Engineer: The target is a Hyphomicrobiales protein containing a signal transduction histidine kinase subgroup 2 dimerisation and phosphoacceptor domain.

Target sequence: MKTDLHPPLRDDVDGETTTVAAVRHLFRNQIQMMTSLVGLFGRRLPDGEGRDAFADLRARFDAVTFGPPDDVAPDASGRMEVDLAELARRISRHLDPDFRHRVAVKGAPILATPKRAAAVAQIIAELIIELTRRGFVGHESGSAEISIEQAADGSIAIRLVQTGPAGVTPRRDPSDLGATIADSLVRSLDGRIDRAASGPLTTDVFMPPEPTAR

Starting minibinder: SDYYDVEDLIGVLKNMGGGPGSKSLLKELKENLGKLKLPEELQEEKDDIVEKLKKLIESDEEDFEEELEEIIEEIEDFMEKIMEAREEAAEKAQ

Predicted starting complex, target first:
Amino acid sequence: MKTDLHPPLRDDVDGETTTVAAVRHLFRNQIQMMTSLVGLFGRRLPDGEGRDAFADLRARFDAVTFGPPDDVAPDASGRMEVDLAELARRISRHLDPDFRHRVAVKGAPILATPKRAAAVAQIIAELIIELTRRGFVGHESGSAEISIEQAADGSIAIRLVQTGPAGVTPRRDPSDLGATIADSLVRSLDGRIDRAASGPLTTDVFMPPEPTAR
Amino acid sequence: SDYYDVEDLIGVLKNMGGGPGSKSLLKELKENLGKLKLPEELQEEKDDIVEKLKKLIESDEEDFEEELEEIIEEIEDFMEKIMEAREEAAEKAQ
């Protein structure tokens, strides 16, 4: 999210507004540093649950810190362009360092408030983690397609489809915290999430338009 | 992989600036970058960057932080070329 260092709104209040913006920028940089450390230390762990957990955590941090440059201001409605497809590609690359899988991502940047963009970014991270840990588990090579679309009314649709290998029925772990988090975030946006019960991993997420603040 | 270690070392270095320990991290960055196996057309650029890193590590100059920022930007641009080449190679293998 861009923090806007405006000229004073009025001379008597500008110091606090500028200070908040500077603190937000510094905080984002510190999280980015920690994200890099998680990646470095995680890759030094042996293959297994611990290494996977660090990679998944890195993906979650990437989503939390994702946003346009700090010098980009929201539009008059408080919305900004957010390239969620680029985030999805970045997460997919980090979760597949050996290029074992083919994850094709498509979608133009969307317009959203920072709060909505952050929630959708986190949902995307959990969906890709689920794809990696459940959809591709047990396969040397898998494939999937992810589409992120925004309709003219502002609604957002995300579709994740495992396209290979064919015919695999993934097991669902009812205690999966990541799936629970994704479901809660979708609900916080008044959306719905549908996961295919059997067959290839297929997940559809829909979020209605943001309430208008006009 | 050595690619993602380079990427993450850059992330740490960008946030440390020229502070204590930067030269130790630069040595690790140089080592990991040097280990990357690349197509021949990228090898010369890698070798040039590795040499620049060596000189920066050995330097006692007061403008170390400015030179660090410059070489980090150069490496970031180079890493984009590497990822493009890897993605192209993966597409052809399908």

All structures and binding outcomes here are computed, not measured.

Round one is D8L/G11S/N15L, in the binder's first helix. Asp8 forms salt bridges with target Arg43 and Arg58, Gly11 grazes target Ser36, and Asn15 rests against target Asn29 and Met33. Is this bad news for binding?

Analyst: Yes, predicted binding suffers badly, and no reliable pose emerges. Removing Asp8's charge is a plausible cause, but the swaps can't be separated.

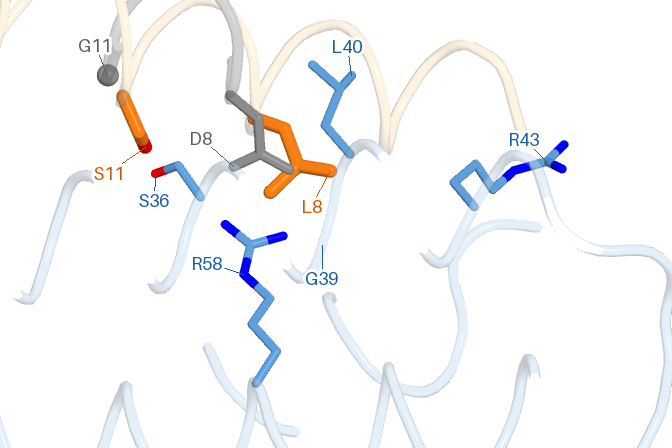
D8L and G11S near Ser36, Arg43 and Arg58, with old side chains gray, new ones orange and target residues blue. In every panel, a dashed line is a polar contact in that particular model; the text counts only contacts that most of the models share.

Engineer: D8E alone lengthens that acid, which also lies against target Ser36 and Leu40. Is binding lost?

Analyst: Yes, it declines sharply in the prediction. Glu8 keeps the salt bridges, but binder Asp5 leaves target Leu40 and binder Glu28 leaves target Arg44. The extra length may displace the helix.

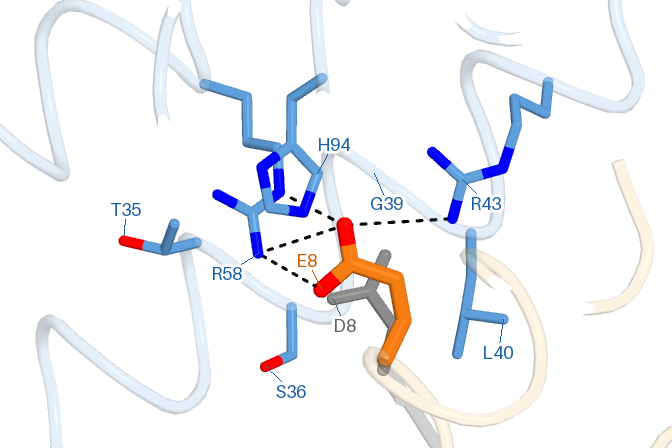
D8E with target Leu40, Arg43 and Arg58.

Engineer: Next is D5R/G11A/R86I. Asp5 pairs with target Arg43, Gly11 skims target Ser36, and Arg86, in the fourth helix, lies on target Phe99. True or false: this binds less well than the start.

Analyst: True, far less well as modelled, with no dependable pose. Arg5 might repel target Arg43, though the other swaps could contribute.

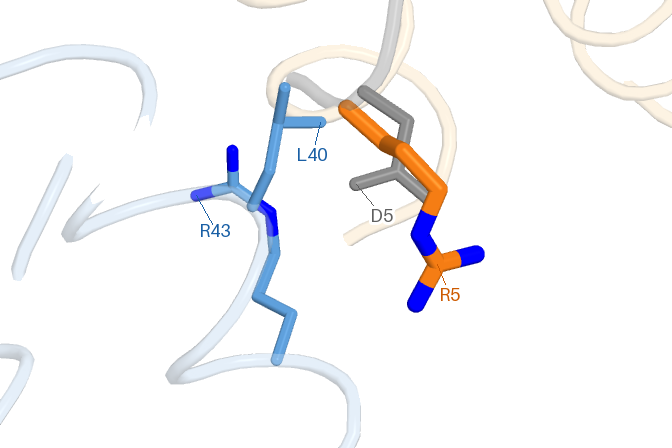
D5R with target Leu40 and Arg43.

Engineer: D5E alone lengthens the acid touching target Leu40 and Arg43. Should it keep, gain or lose binding?

Analyst: It likely gains, and becomes the best design so far. Glu5 keeps those contacts and adds a salt bridge to target Arg44, which binder Glu28 gives up. The longer reach probably lets it span the neighboring arginines.

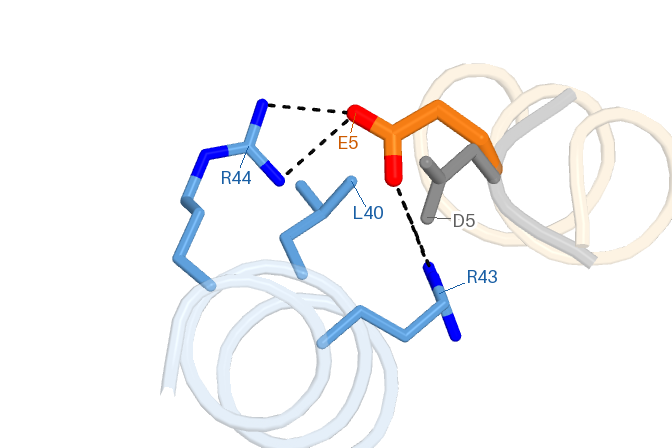
D5E with target Leu40, Arg43 and Arg44.

Engineer: On that background comes S1W/L9M/G11H. Ser1 brushes target Arg43, Leu9 packs against target Leu40, and Gly11 grazes target Met33 and Ser36. How does it compare?

Analyst: It is predicted to bind much worse. Trp1 reaches target Pro97 and His11 hydrogen-bonds to target Ser36, but Met9 hardly meets Leu40. Looser packing there may outweigh the additions.

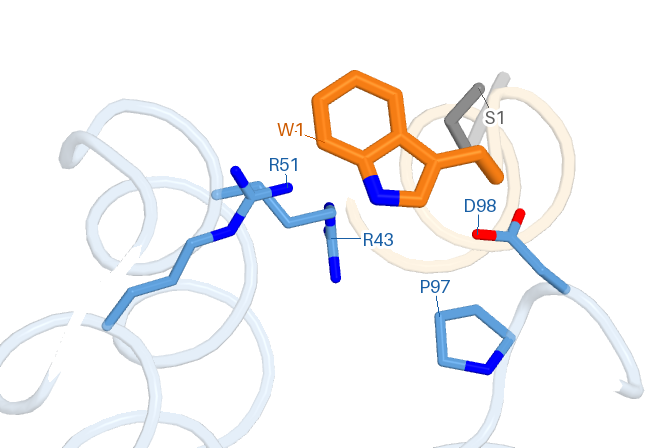
S1W with target Arg43 and Pro97.

Engineer: E5Y replaces the glutamate bridging target Arg43 and Arg44. Is that bad news?

Analyst: Yes, computed binding suffers heavily. Tyr5 lies against target Leu40 and Arg43 and hydrogen-bonds to Arg44, but a neutral ring apparently can't substitute for the charge.

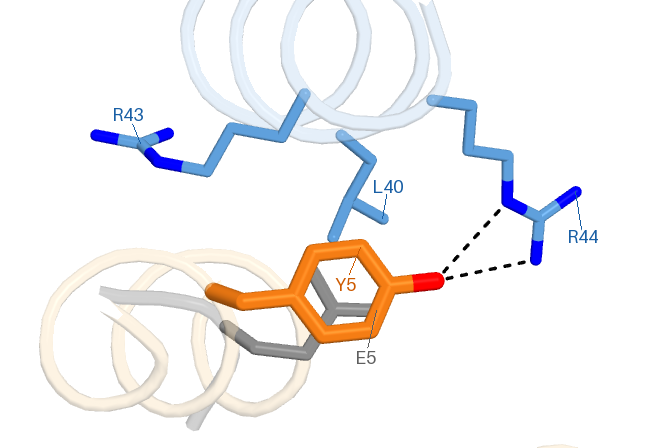
E5Y with target Leu40, Arg43 and Arg44.

Engineer: M16Q changes a binder methionine with no lasting target contact. Is binding lost?

Analyst: No, the prediction preserves it. Gln16 makes no lasting contact either, which probably explains the tolerance. The swap isn't kept.

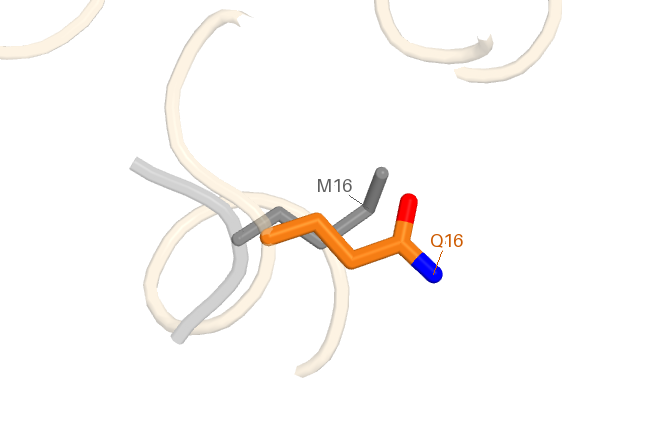
M16Q, with no target residue close enough to draw.

Engineer: Now E5A/D8F/E28K. Glu5 and Asp8 pair with target Arg43, Arg44 and Arg58, while Glu28, in the second helix, just brushes Arg44. True or false: this falls behind the best design so far.

Analyst: True, far behind in predicted binding, and without a trustworthy pose. Stripping acids from opposite an arginine-rich patch probably removes much of the attraction.

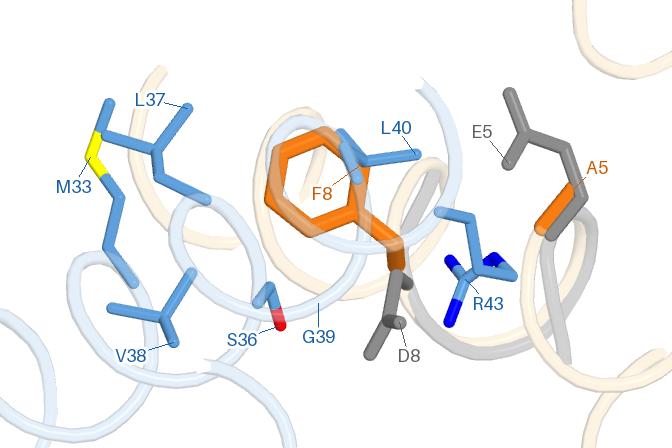
D8F and E5A, laid onto the earlier design's pose, near target Ser36, Leu40 and Arg43.

Engineer: E7A removes a salt bridge to target Arg58 and a hydrogen bond to target His94. Keep, gain or lose?

Analyst: It likely keeps its binding, though Ala7 has no steady contact. Glu7 seems dispensable, perhaps because binder Asp8 already pairs with Arg58. The swap isn't adopted.

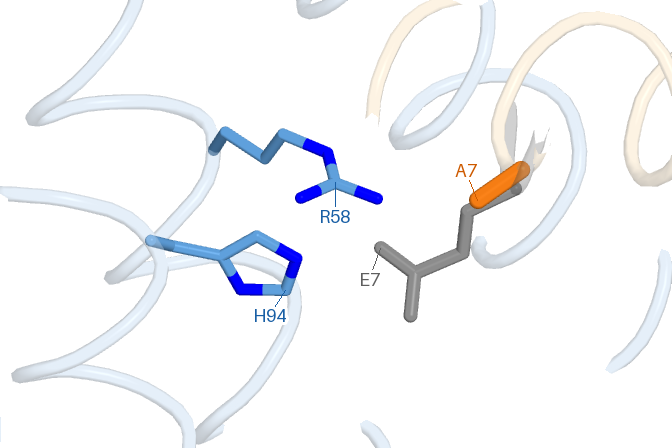
E7A with target Arg58 and His94.

Engineer: V12S changes the first-helix valine resting on target Leu37. How does it compare?

Analyst: It binds worse in the model. Ser12 only skims target Ser36, Leu37 and Leu40. A small polar side chain probably covers those leucines poorly.

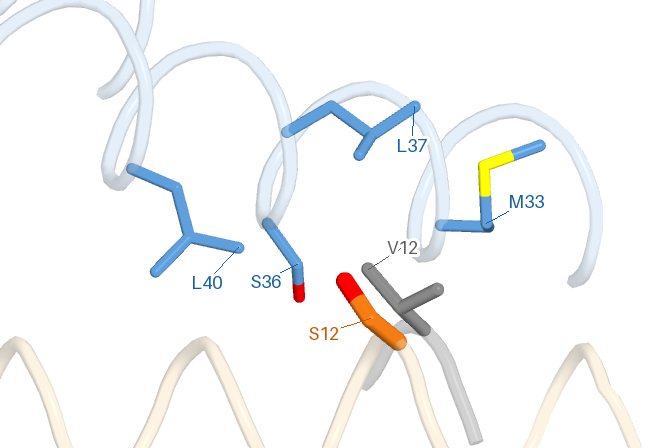
V12S with target Ser36, Leu37 and Leu40.

Engineer: E7R reverses the charge facing target Arg58 and His94. Is that bad news?

Analyst: No, the prediction is neutral. Arg7 settles on no target residue, again suggesting an undemanding position. The best design so far stands.

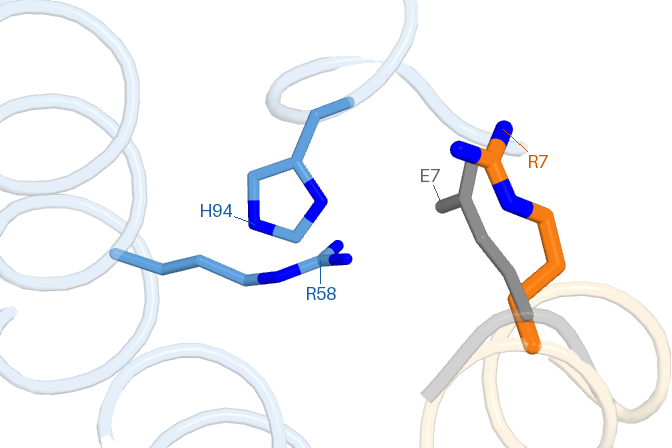
E7R with target Arg58 and His94.

Engineer: Next, E5H/N15H/A90F. Glu5 bridges target Arg43 and Arg44, Asn15 touches target Met33 and hydrogen-bonds to the backbone of target Asn29, and fourth-helix Ala90 meets target Phe99. Is binding lost?

Analyst: Yes, predicted binding drops steeply. His5 merely leans on Arg43, His15 retains only Met33, and Phe90 stays on Phe99. Losing Glu5's charge is a likely factor, though it isn't isolated here.

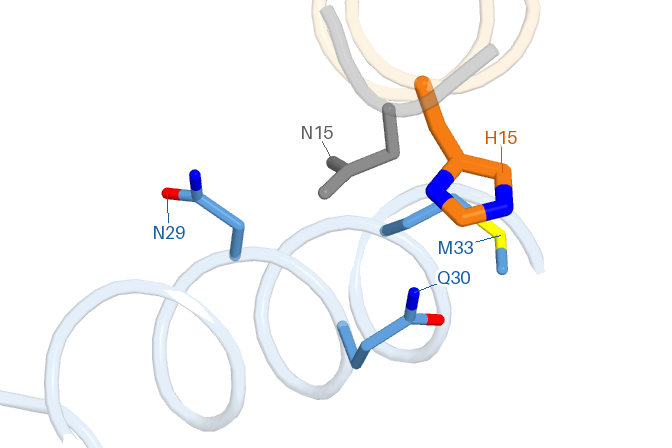
N15H with target Asn29, Gln30 and Met33.

Engineer: E5S/E7T/R86K alters Glu5, paired with target Arg43 and Arg44; Glu7, paired with target Arg58; and Arg86, which contacts target Phe99 and the Pro97 backbone. True or false: binding weakens.

Analyst: True, and the computed loss is large. Ser5 only hydrogen-bonds to Arg43, Thr7 disengages, and Lys86 keeps Phe99 while binder Glu87 and Ala90 lose it. Since position 7 tolerates other swaps, suspicion falls on the remaining pair.

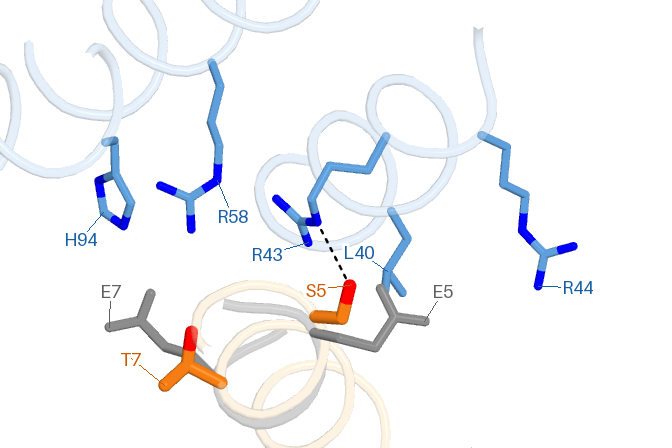
E5S and E7T with target Arg43, Arg44, Arg58 and His94.

Engineer: V12L enlarges the side chain on target Leu37. Keep, gain or lose?

Analyst: It likely keeps it. Leu12 spreads across target Ser36, Leu37 and Leu40 without a clear benefit, so Val12 stays. Hydrophobic character seems to matter more than added size.

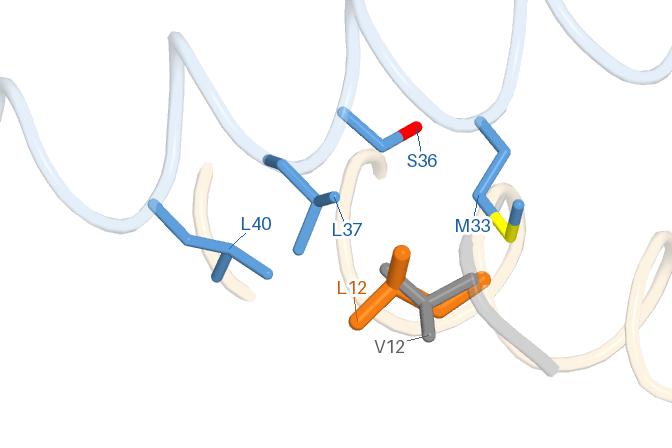
V12L with target Ser36, Leu37 and Leu40.

Engineer: Now N15D/E28K/R86T. Asn15 touches target Asn29 and Met33, Glu28 grazes target Arg44, and Arg86 contacts target Pro97 and Phe99. How does it compare?

Analyst: Worse, by prediction. Asp15 hydrogen-bonds to target Gln30, Lys28 has no steady contact, and Thr86 keeps Phe99 but loses Pro97. Binder Glu87 and Ala90 again leave Phe99, so the fourth helix's grip may be loosening.

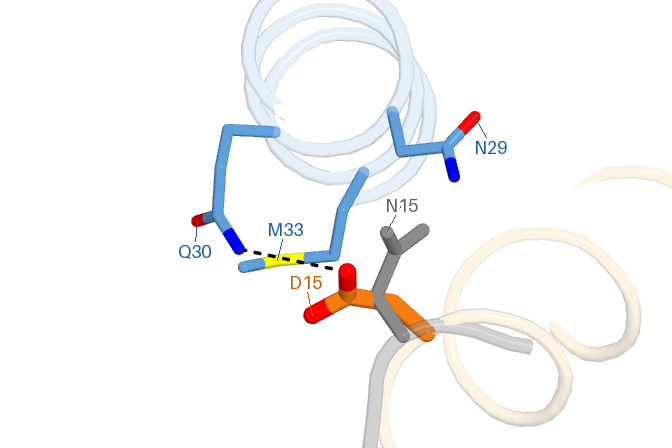
N15D with target Asn29, Gln30 and Met33.

Engineer: M83F replaces the fourth-helix methionine against target Arg93. Is that bad news?

Analyst: Yes, modelled binding suffers. Phe83 still meets Arg93, but binder Arg86 loses its hydrogen bond to target Pro97, and binder Ala90 leaves target Phe99. The rigid ring may nudge the helix off that loop.

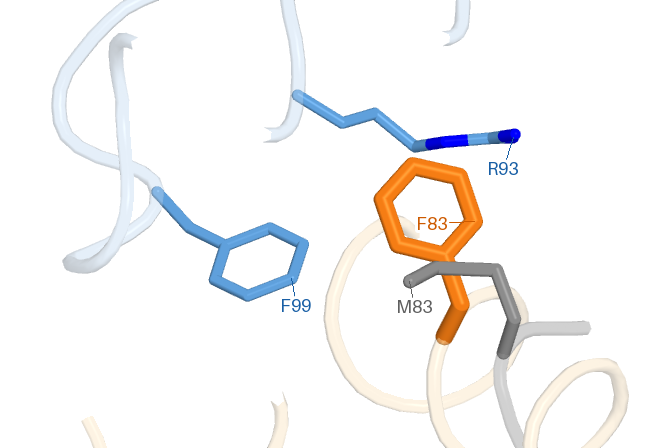
M83F with target Arg93 and Phe99.

Engineer: Next is Y4L/E7R/N15R. Tyr4 lies on target His94 and Pro97 and hydrogen-bonds to the backbone of target Arg93. Glu7 engages target Arg58 and His94, and Asn15 meets target Asn29 and Met33. Is binding lost?

Analyst: No, the prediction shows a gain, and these swaps are carried forward. Leu4 packs against target Arg43 and Pro97, keeping the backbone hydrogen bond to Arg43. Arg15 hydrogen-bonds to target Gln32 and lies along Met33. Arg7 hydrogen-bonds to His94, despite the like charges of Arg43 and Arg58 nearby. Binder Arg86 also gains a salt bridge to target Asp98. E7R alone is neutral, so the benefit probably involves Leu4, Arg15 or the combination.

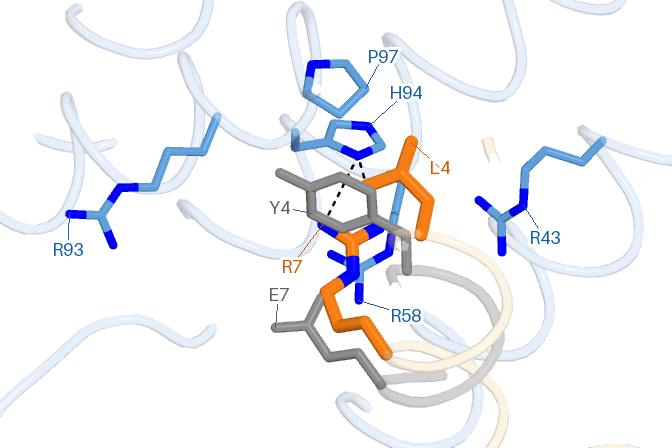
Y4L and E7R with target Arg43, Arg58, His94 and Pro97.

Engineer: Which design is best overall?

Analyst: That one, carrying Y4L/D5E/E7R/N15R. It has a confidently modelled interface and is predicted to bind far better than the start.

Final sequence: SDYLEVRDLIGVLKRMGGGPGSKSLLKELKENLGKLKLPEELQEEKDDIVEKLKKLIESDEEDFEEELEEIIEEIEDFMEKIMEAREEAAEKAQ

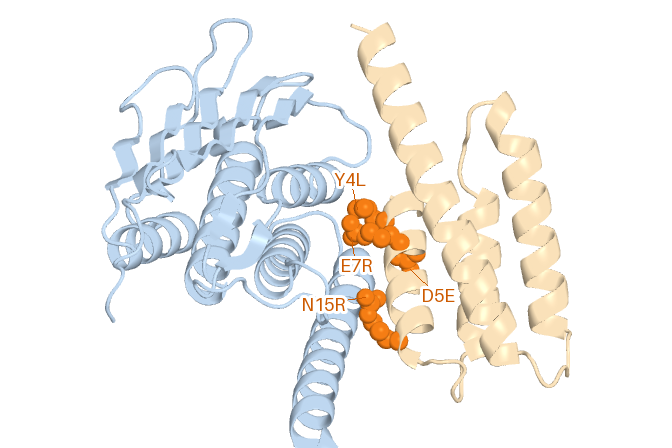
The whole final complex, with the target pale blue, the binder pale orange and side chains that differ from the start as orange spheres.

Engineer: What does this target want from a binder?

Analyst: The predictions favor acids of the right length facing target Arg43, Arg44 and Arg58: glutamate at binder position 5 and the shorter aspartate at 8. Beside them, they favor hydrophobic cover for target Leu37 and Leu40, with valine or leucine at 12 and probably leucine at 9. On the fourth helix, they favor keeping Met83, and probably Arg86, against target Arg93 and the loop around Phe99. Leu4 and Arg15 are supported only together with Arg7, while positions 7 and 16 look tolerant.

They disfavor losing the charge at 5 or 8, lengthening Asp8, serine at 12 and phenylalanine at 83. Every variant that replaces Gly11 also fares badly in the predictions, though always alongside other swaps.